The binder covered an exposed β-strand edge, with its neighbouring helices and loops, on a WYL domain-containing protein from Corynebacterium.

Target sequence: MYQAISGHREINFIHHGAGGTLRRSVEPARLVSINHRWYVHGWDRDRRDWRTFRMDRISDMVVTENRFVPAPLPTGDLVEAIQASFAGDEDSVASNPDTRLVVLELDADPATAASSLHRIDGALEPTSDGTRTRYTALVDSHEWLLTVLVLSDLDFTVLDPPEFRETVARTAQRFGRAL

Starting 65-residue minibinder: SNIYFFFTVSLLSEAEVRRLERLWREVEREFRSGRSVEAFLRANDEAVDFAEERGASFTTIIEAN

Here is the predicted structure of the unmutated complex.
């Protein structure tokens, strides 16, 4: 599976679903571990949609000779969508939810950043020099995230998306007028 | 390929985040080495177990560059 993702190779496999056993052709994009379970997230060529499959419900997987050009990955709330899907006994589901993915660079090491961001979920990854942190957040509201950042006393740079950068810029202008 | 780690920040102390960081660095090390899938899976399970003991979640995402 990992070799197919890194090599941009189509896979074929048998999927053992609640509705029966079917052969799938998938362009695999992500492997995801949630609660000790592994999932594959990919473009289902037969359904022409993004799907997530439990690894323990896949058999006879074959990495094909077919290469694909990676499509832009959906930035939705992938983890919540996967958890909700499999809580309902579905074996594979559409996994393109509407979410607000934000990527920041924080002027703190990961431990300091984690201590300051205690009210918000996310991933913290050290930058190459280890003195700064890349923070990836899945938030319902840009305004709520901005509130958390104001309270955190962390300096930050918005890496993605542009609309959050614009929100920060407008807020800075408004606050500047208060002086 | 890229690897991302996702966890519940609000449920962990600074010391616990430092411990979890050592655990996810081991996960990344095993991932990058490519020497043992079993060692990678064990390292990931250790990070998940640590987070779950605190009522937190820990998620690993691997994607193509």
């Amino acid at each position: 599976m990992y070799q197919a993702i890194s090599g941009h190779r189509e896979i074929n496999f048998i999927h053992h679903g609640a509705g029966g056993t079917l052969r799938r052709s998938v362009e695999p994009a992500r492997l995801v571990s949630i609660n000790h379970r592994w999932y594959v997230h990919g473009w289902d060529r037969d359904r022409r949609d993004w799907r997530t499959f439990r690894m323990d419900r896949i058999s006879d997987m074959v990495v094909t000779e077919n290469r694909f050009v990676p499509a832009p990955l959906p930035t939705g709330d992938l983890v919540e969508a996967i958890q909700a899907s499999f809580a309902g006994d579905e074996d594979s589901v559409a996994s393109n939810p509407d979410t607000r993915l934000v990527v920041l660079e924080l002027d703190a090491d990961p431990a300091t950043a984690a201590s300051s961001l205690h009210r918000i979920d996310g991933a913290l990854e050290p930058t190459s020099d280890g003195t700064r942190t890349r923070y990836t957040a899945l938030v319902d509201s840009h305004e709520w995230l901005l509130t958390v950042l104001v309270l955190s006393d962390l300096d930050f740079t918005v890496l993605d998306p542009p609309e959050f950068r614009e929100t920060v810029a407008r807020t800075a202008q408004r606050f500047g007028r208060a002086l | 390929s890229n690897i991302y780690f996702f966890f519940t920040v609000s449920l962990l102390s600074e010391a616990e985040v430092r411990r979890l960081e050592r655990l996810w660095r081991e996960v990344e090390r095993e991932f990058r080495s490519g020497r043992s899938v079993e060692a990678f899976l064990r390292a990931n399970d250790e990070a998940v177990d640590f987070a779950e003991e605190r009522g937190a979640s820990f998620t690993t995402i691997i994607e193509a560059n």

All structures were predicted, and all outcomes computed from their interfaces rather than measured.

Initially, binder T60 and I62 paired backbones with target S33 and L31, while binder F40 and L41 lay against target W38. Each variant mutated the baseline, meaning the best binder so far.

## Variant 1: V17H+T59W

Honestly, the V17H+T59W mutant looked like a predicted improvement, and it became the baseline. On the binder's second strand, threonine had only grazed the target, whereas tryptophan reached target I34, V79, I82 and Q83. Covering this largely hydrophobic patch probably helped, since position 17 in the first helix made no steady contact either way, but neither mutation was tested alone.

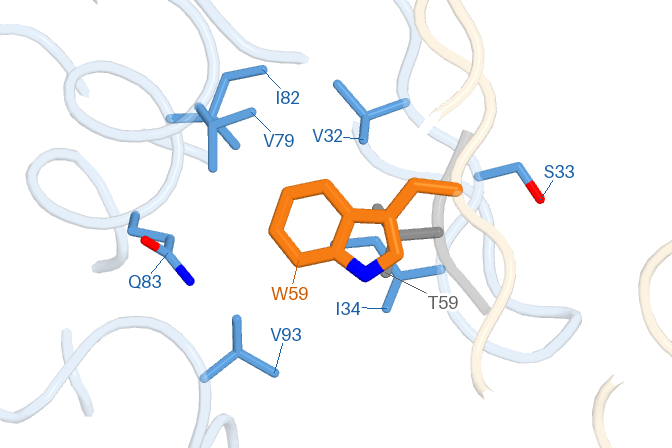
T59W near target I34, V79, I82 and Q83, with the old side chain gray, the new orange and target residues blue. Throughout, dashed lines are the polar contacts of just the one model drawn; the description keeps to bonds found in a majority of the models.

## Variant 2: E63R+A64V

The E63R+A64V variant was predicted to be a far weaker binder than the baseline, with no reliable placement. Binder E63 had formed a salt bridge with target R30, so arginine plausibly brought repulsion. Valine may also have crowded target I5, where alanine had fitted.

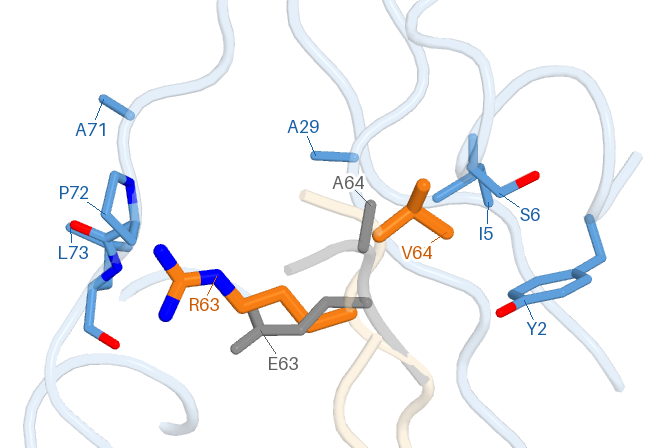
E63R+A64V laid onto the baseline pose, near target I5, A29 and L73.

## Variant 3: E52P+S57A

E52P+S57A — predicted call: far worse. The original residues had only brushed the target's N35–H36 loop, so contacts hardly explained why no convincing complex emerged. Proline, lacking a backbone NH, may have disrupted the binder's second helix.

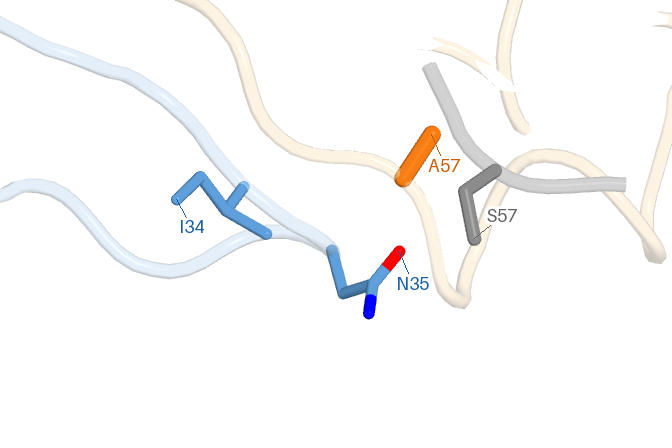
S57A overlaid on the baseline pose, beside target I34 and N35.

## Variant 4: F7L+F58W+N65D

When introduced into this binder, F7L+F58W+N65D severely impaired predicted binding, leaving its position uncertain. The two strand phenylalanines and the terminal asparagine had made only glancing contacts, which offered no clear explanation.

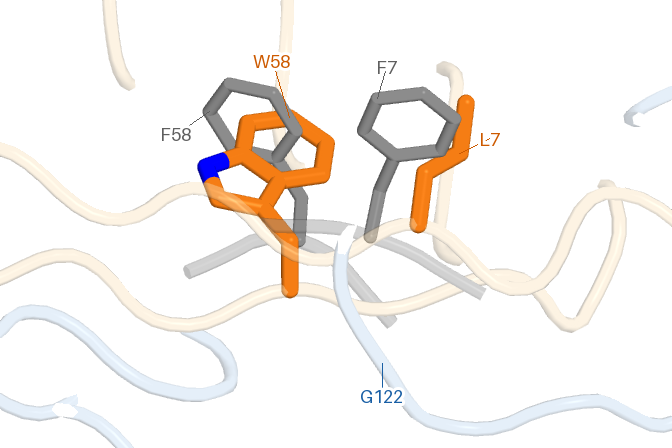
F7L+F58W superimposed on the baseline pose, with target G122.

## Variant 5: F7N+N44Q

The F7N+N44Q mutant looked like a large step backward in the prediction, which found no dependable docking. The longer glutamine may have lost the hydrogen bond from binder N44 to target S33. Binder F7 had only skimmed target G122, but asparagine might have destabilized the first strand.

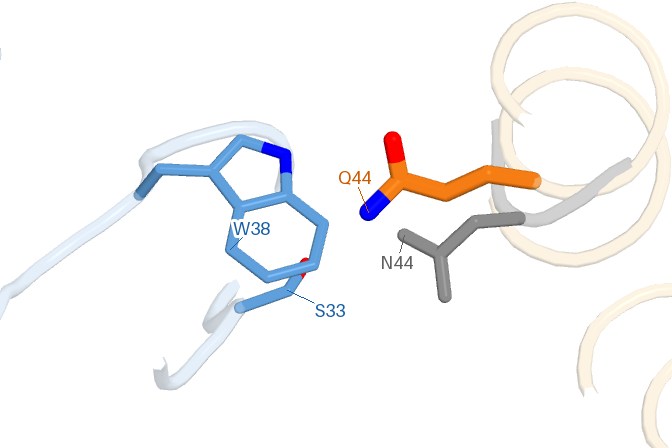
N44Q laid onto the baseline pose, near target S33 and W38.

## Variant 6: N44H+S57D+E63Q

The N44H+S57D+E63Q variant was a stronger predicted binder than the baseline and replaced it. Histidine kept the hydrogen bond to target S33 and added packing against W38. In a binder loop, aspartate hydrogen-bonded to target N35, T99 and the N96 backbone, where serine had scarcely reached N35.

Glutamine traded the salt bridge to target R30 for a hydrogen bond, also bonding to the target's L73 backbone and resting against P72 and L78. Strand pairing extended to binder F58 and target N35, although binder D45 lost its bond to target H36. No single mutation could be credited.

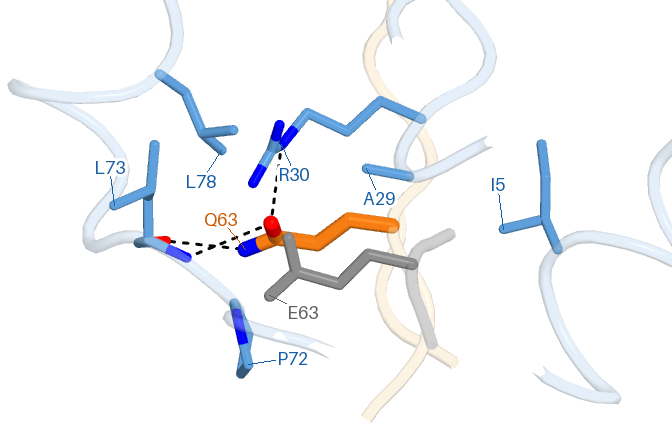
E63Q among target R30, P72, L73 and L78.

## Variant 7: F6S+D57T

F6S+D57T — computed call: worse. Serine gave up the phenylalanine's packing against target T75, V79, A123, T136 and L138, and threonine lost the aspartate's hydrogen bonds. The binder shifted, and new bonds to target H36 and S33 apparently did not compensate.

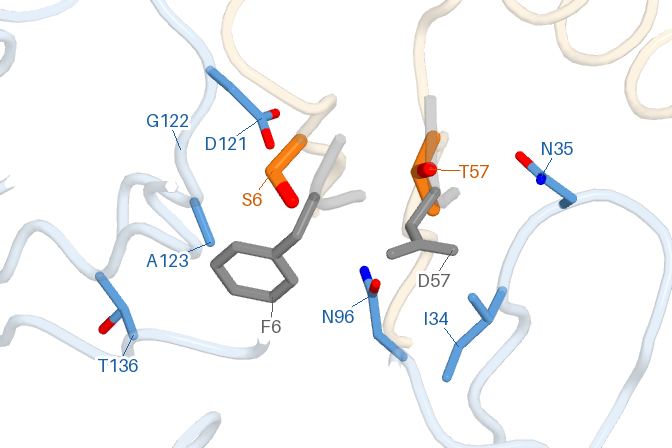
F6S+D57T with target N35, N96, A123 and T136.

## Variant 8: W59Q+Q63M

Introducing W59Q+Q63M sharply impaired modelled binding and left no trustworthy pose. It removed both the ring covering target I34, V79 and L138 and the amide bonding to target R30 and L73. Each replacement plausibly had unsuitable polarity for its site.

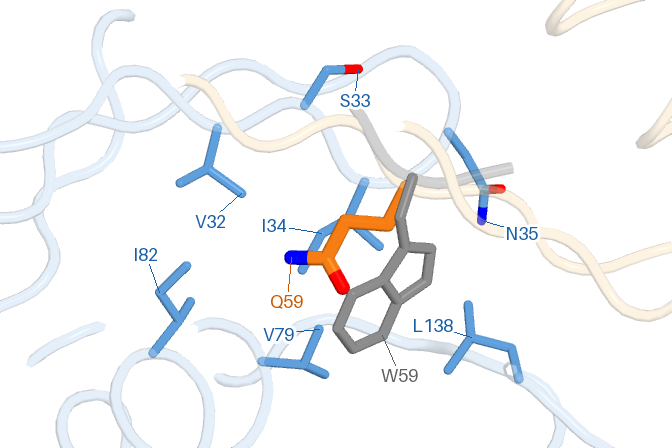
W59Q overlaid on the baseline pose, near target I34, V79, I82 and L138.

## Variant 9: F7R+E14Q

Honestly, the F7R+E14Q mutant looked like a major predicted setback, and it could not be placed reliably. Binder F7 had by now rested against target D121, while binder E14 grazed target R119. Losing the ring or a weak charge attraction might have mattered.

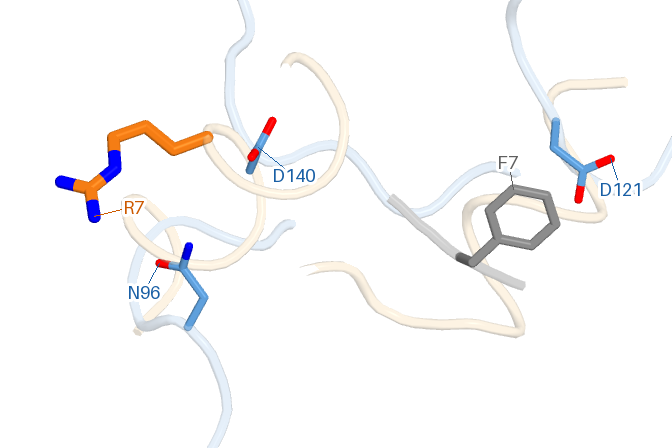
F7R superimposed on the baseline pose, with target N96, D121 and D140.

## Variant 10: F7R+L12W+N65Q

The F7R+L12W+N65Q variant was computed to bind far more weakly than the baseline, even though arginine formed a salt bridge with target D121. Binder loop position 12 lost its backbone hydrogen bond to target R119, and position 65 lost its faint contacts. An attractive charge pair did not guarantee a better interface.

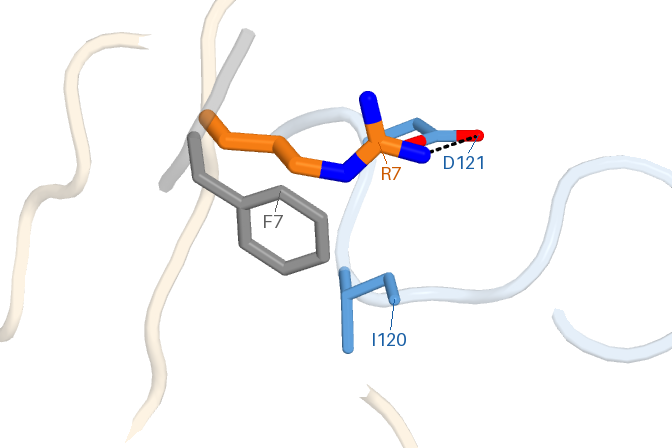
F7R beside target I120 and D121.

## Variant 11: D45M+V48L+D49E

D45M+V48L+D49E — predicted call: worse. All three sat on the binder's second helix, facing target H36. Methionine remained as marginal as aspartate, leucine kept that contact but lost target N35, and glutamate lost the hydrogen bond to H36. Longer side chains seemed to fit this loop poorly.

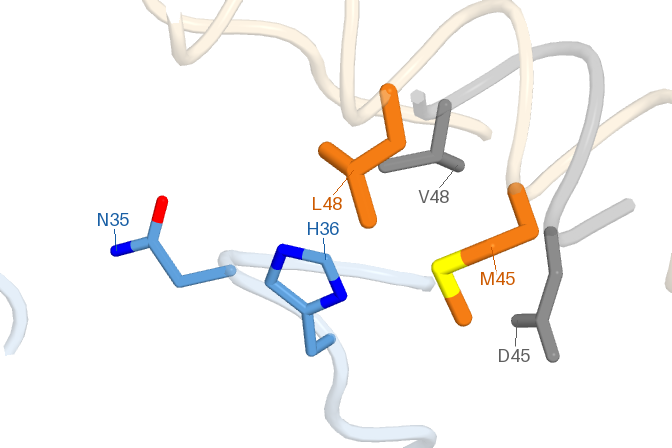
D45M+V48L opposite target N35 and H36.

## Variant 12: V9D+F31V

In this binder, V9D+F31V greatly impaired predicted binding, and no credible arrangement emerged. Aspartate put a charge where binder V9 had met target W144, while shrinking F31 in the binder's first helix probably sacrificed aromatic packing with target Y2.

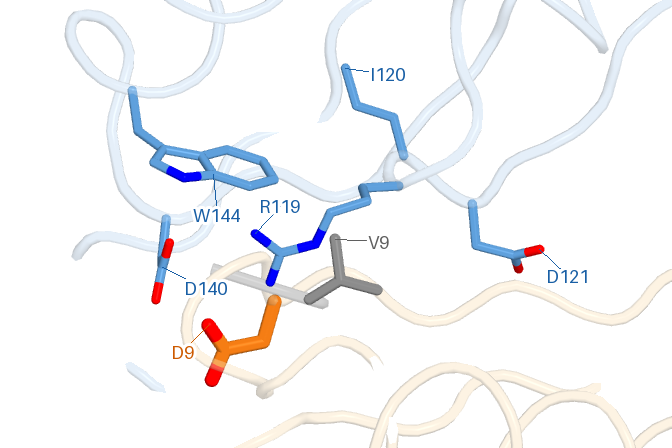
V9D laid onto the baseline pose, near target D121, D140 and W144.

## Variant 13: L11R+E21Q

The L11R+E21Q mutant looked like an improvement in the model and became the baseline. Neither original residue had held a steady contact. Now the loop arginine formed a salt bridge with target D140, and the first-helix glutamine hydrogen-bonded to target D121. Adding positive charge and removing negative charge probably suited this acidic surface, though their shares were not separated.

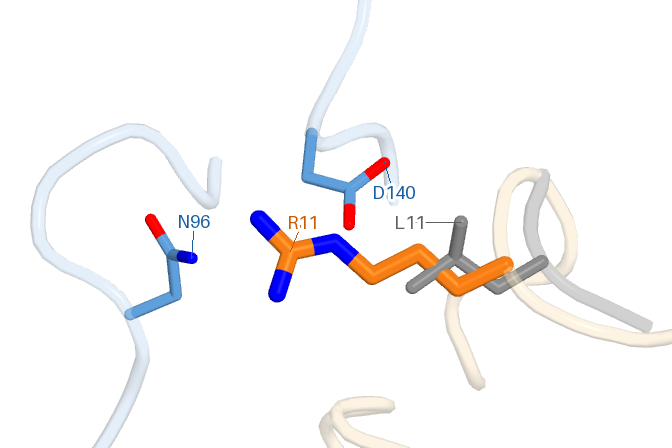
L11R with target N96 and D140.

## Variant 14: F6M+I62L

The F6M+I62L variant was a much weaker predicted binder, lacking any well-defined placement. Binder F6 had covered target G122, A123, T136 and L138, and binder I62 had nestled against target Y2, L31 and W38. Both replacements were hydrophobic, suggesting that ring shape or strand-favoring β-branching mattered too.

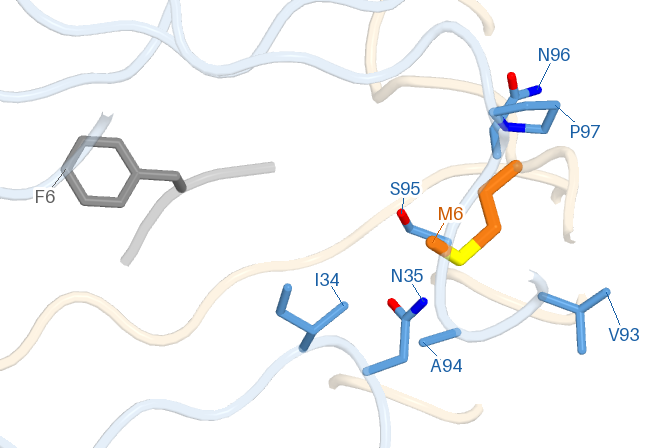
F6M overlaid on the baseline pose, with target I34, N35, S95 and N96.

## Variant 15: S10A+L41M

S10A+L41M — modelled call: worse. Without its hydroxyl, binder position 10 lost the hydrogen bond to target D140 and most contact with W144, while binder T8 slipped off target L138 and V139. Methionine preserved leucine's contact with target W38, making the loop mutation the likelier cause.

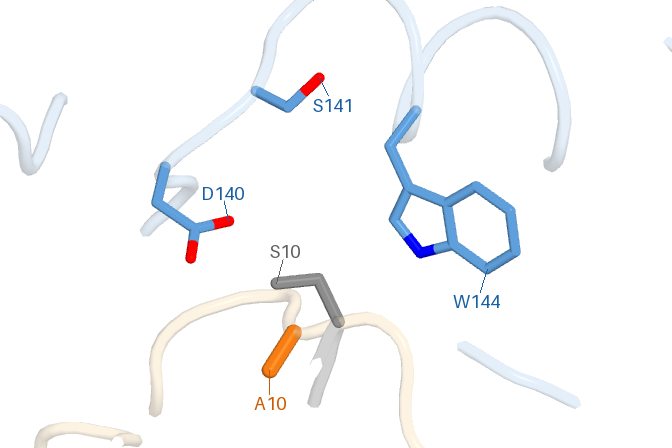
S10A near target D140, S141 and W144.

## Variant 16: N2Q+T60S

When introduced together, N2Q+T60S heavily impaired computed binding. Serine kept the backbone pairing with target S33 but lost threonine's other hydrogen bonds to it, perhaps because it held the strand less firmly. Glutamine lost the bond to target Y2, although binder S1 picked one up.

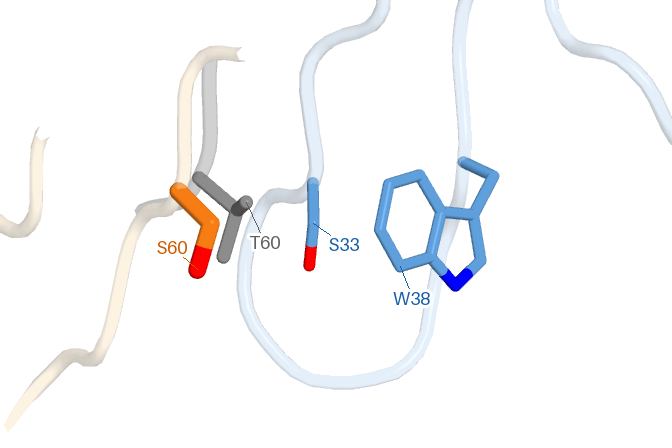
T60S beside target S33 and W38.

## Variant 17: F31M+E52S+I61V

Honestly, the F31M+E52S+I61V mutant looked like a big step backward in predicted binding. Methionine still met target Y2, and serine lost only a faint touch on target H36. The shorter valine retained target V32 and L78 and gained R30, but no longer reached I82. That gap may have contributed, alongside packing lost by binder F6 and T8.

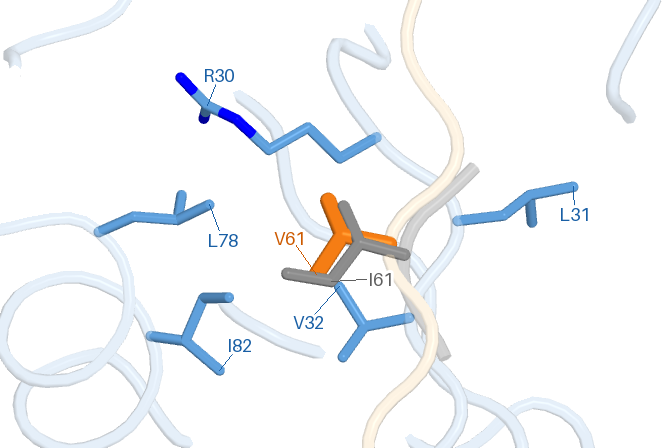
I61V among target R30, V32, L78 and I82.

## What the predictions favored

The best design was variant 13, which carried V17H+T59W, N44H+S57D+E63Q and L11R+E21Q. It was predicted to be far better than the start, with a confidently modelled interface.

Final sequence: SNIYFFFTVSRLSEAEHRRLQRLWREVEREFRSGRSVEAFLRAHDEAVDFAEERGADFWTIIQAN

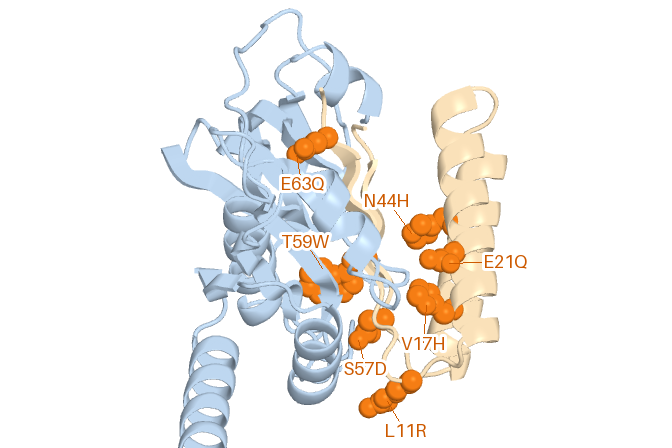
The final complex, with the target pale blue, the binder pale orange and side chains differing from the start as orange spheres.

The predictions favored a binder strand paired with target L31, S33 and N35, carrying a large aromatic at 59 and β-branched residues at 60–62. Further hydrophobic cover came from binder F6 on target L138, V9 on target W144, F31 on target Y2, and F40 and L41 on target W38.

Around this core they favored matched polar groups: binder H44 for target S33, D49 for target H36, D57 for target N35 and T99, and Q63 for target R30. The target's acidic D121 and D140 suited donors and positive charge, supplied by binder S10, R11 and Q21.

Because mutations always came in groups, what to avoid remained an inference: replacing binder F6, F7 or W59, trimming or reshaping the pairing strand's side chains, putting proline in the second helix, lengthening residues facing target H36, and placing positive charge by target R30 or negative charge by target W144.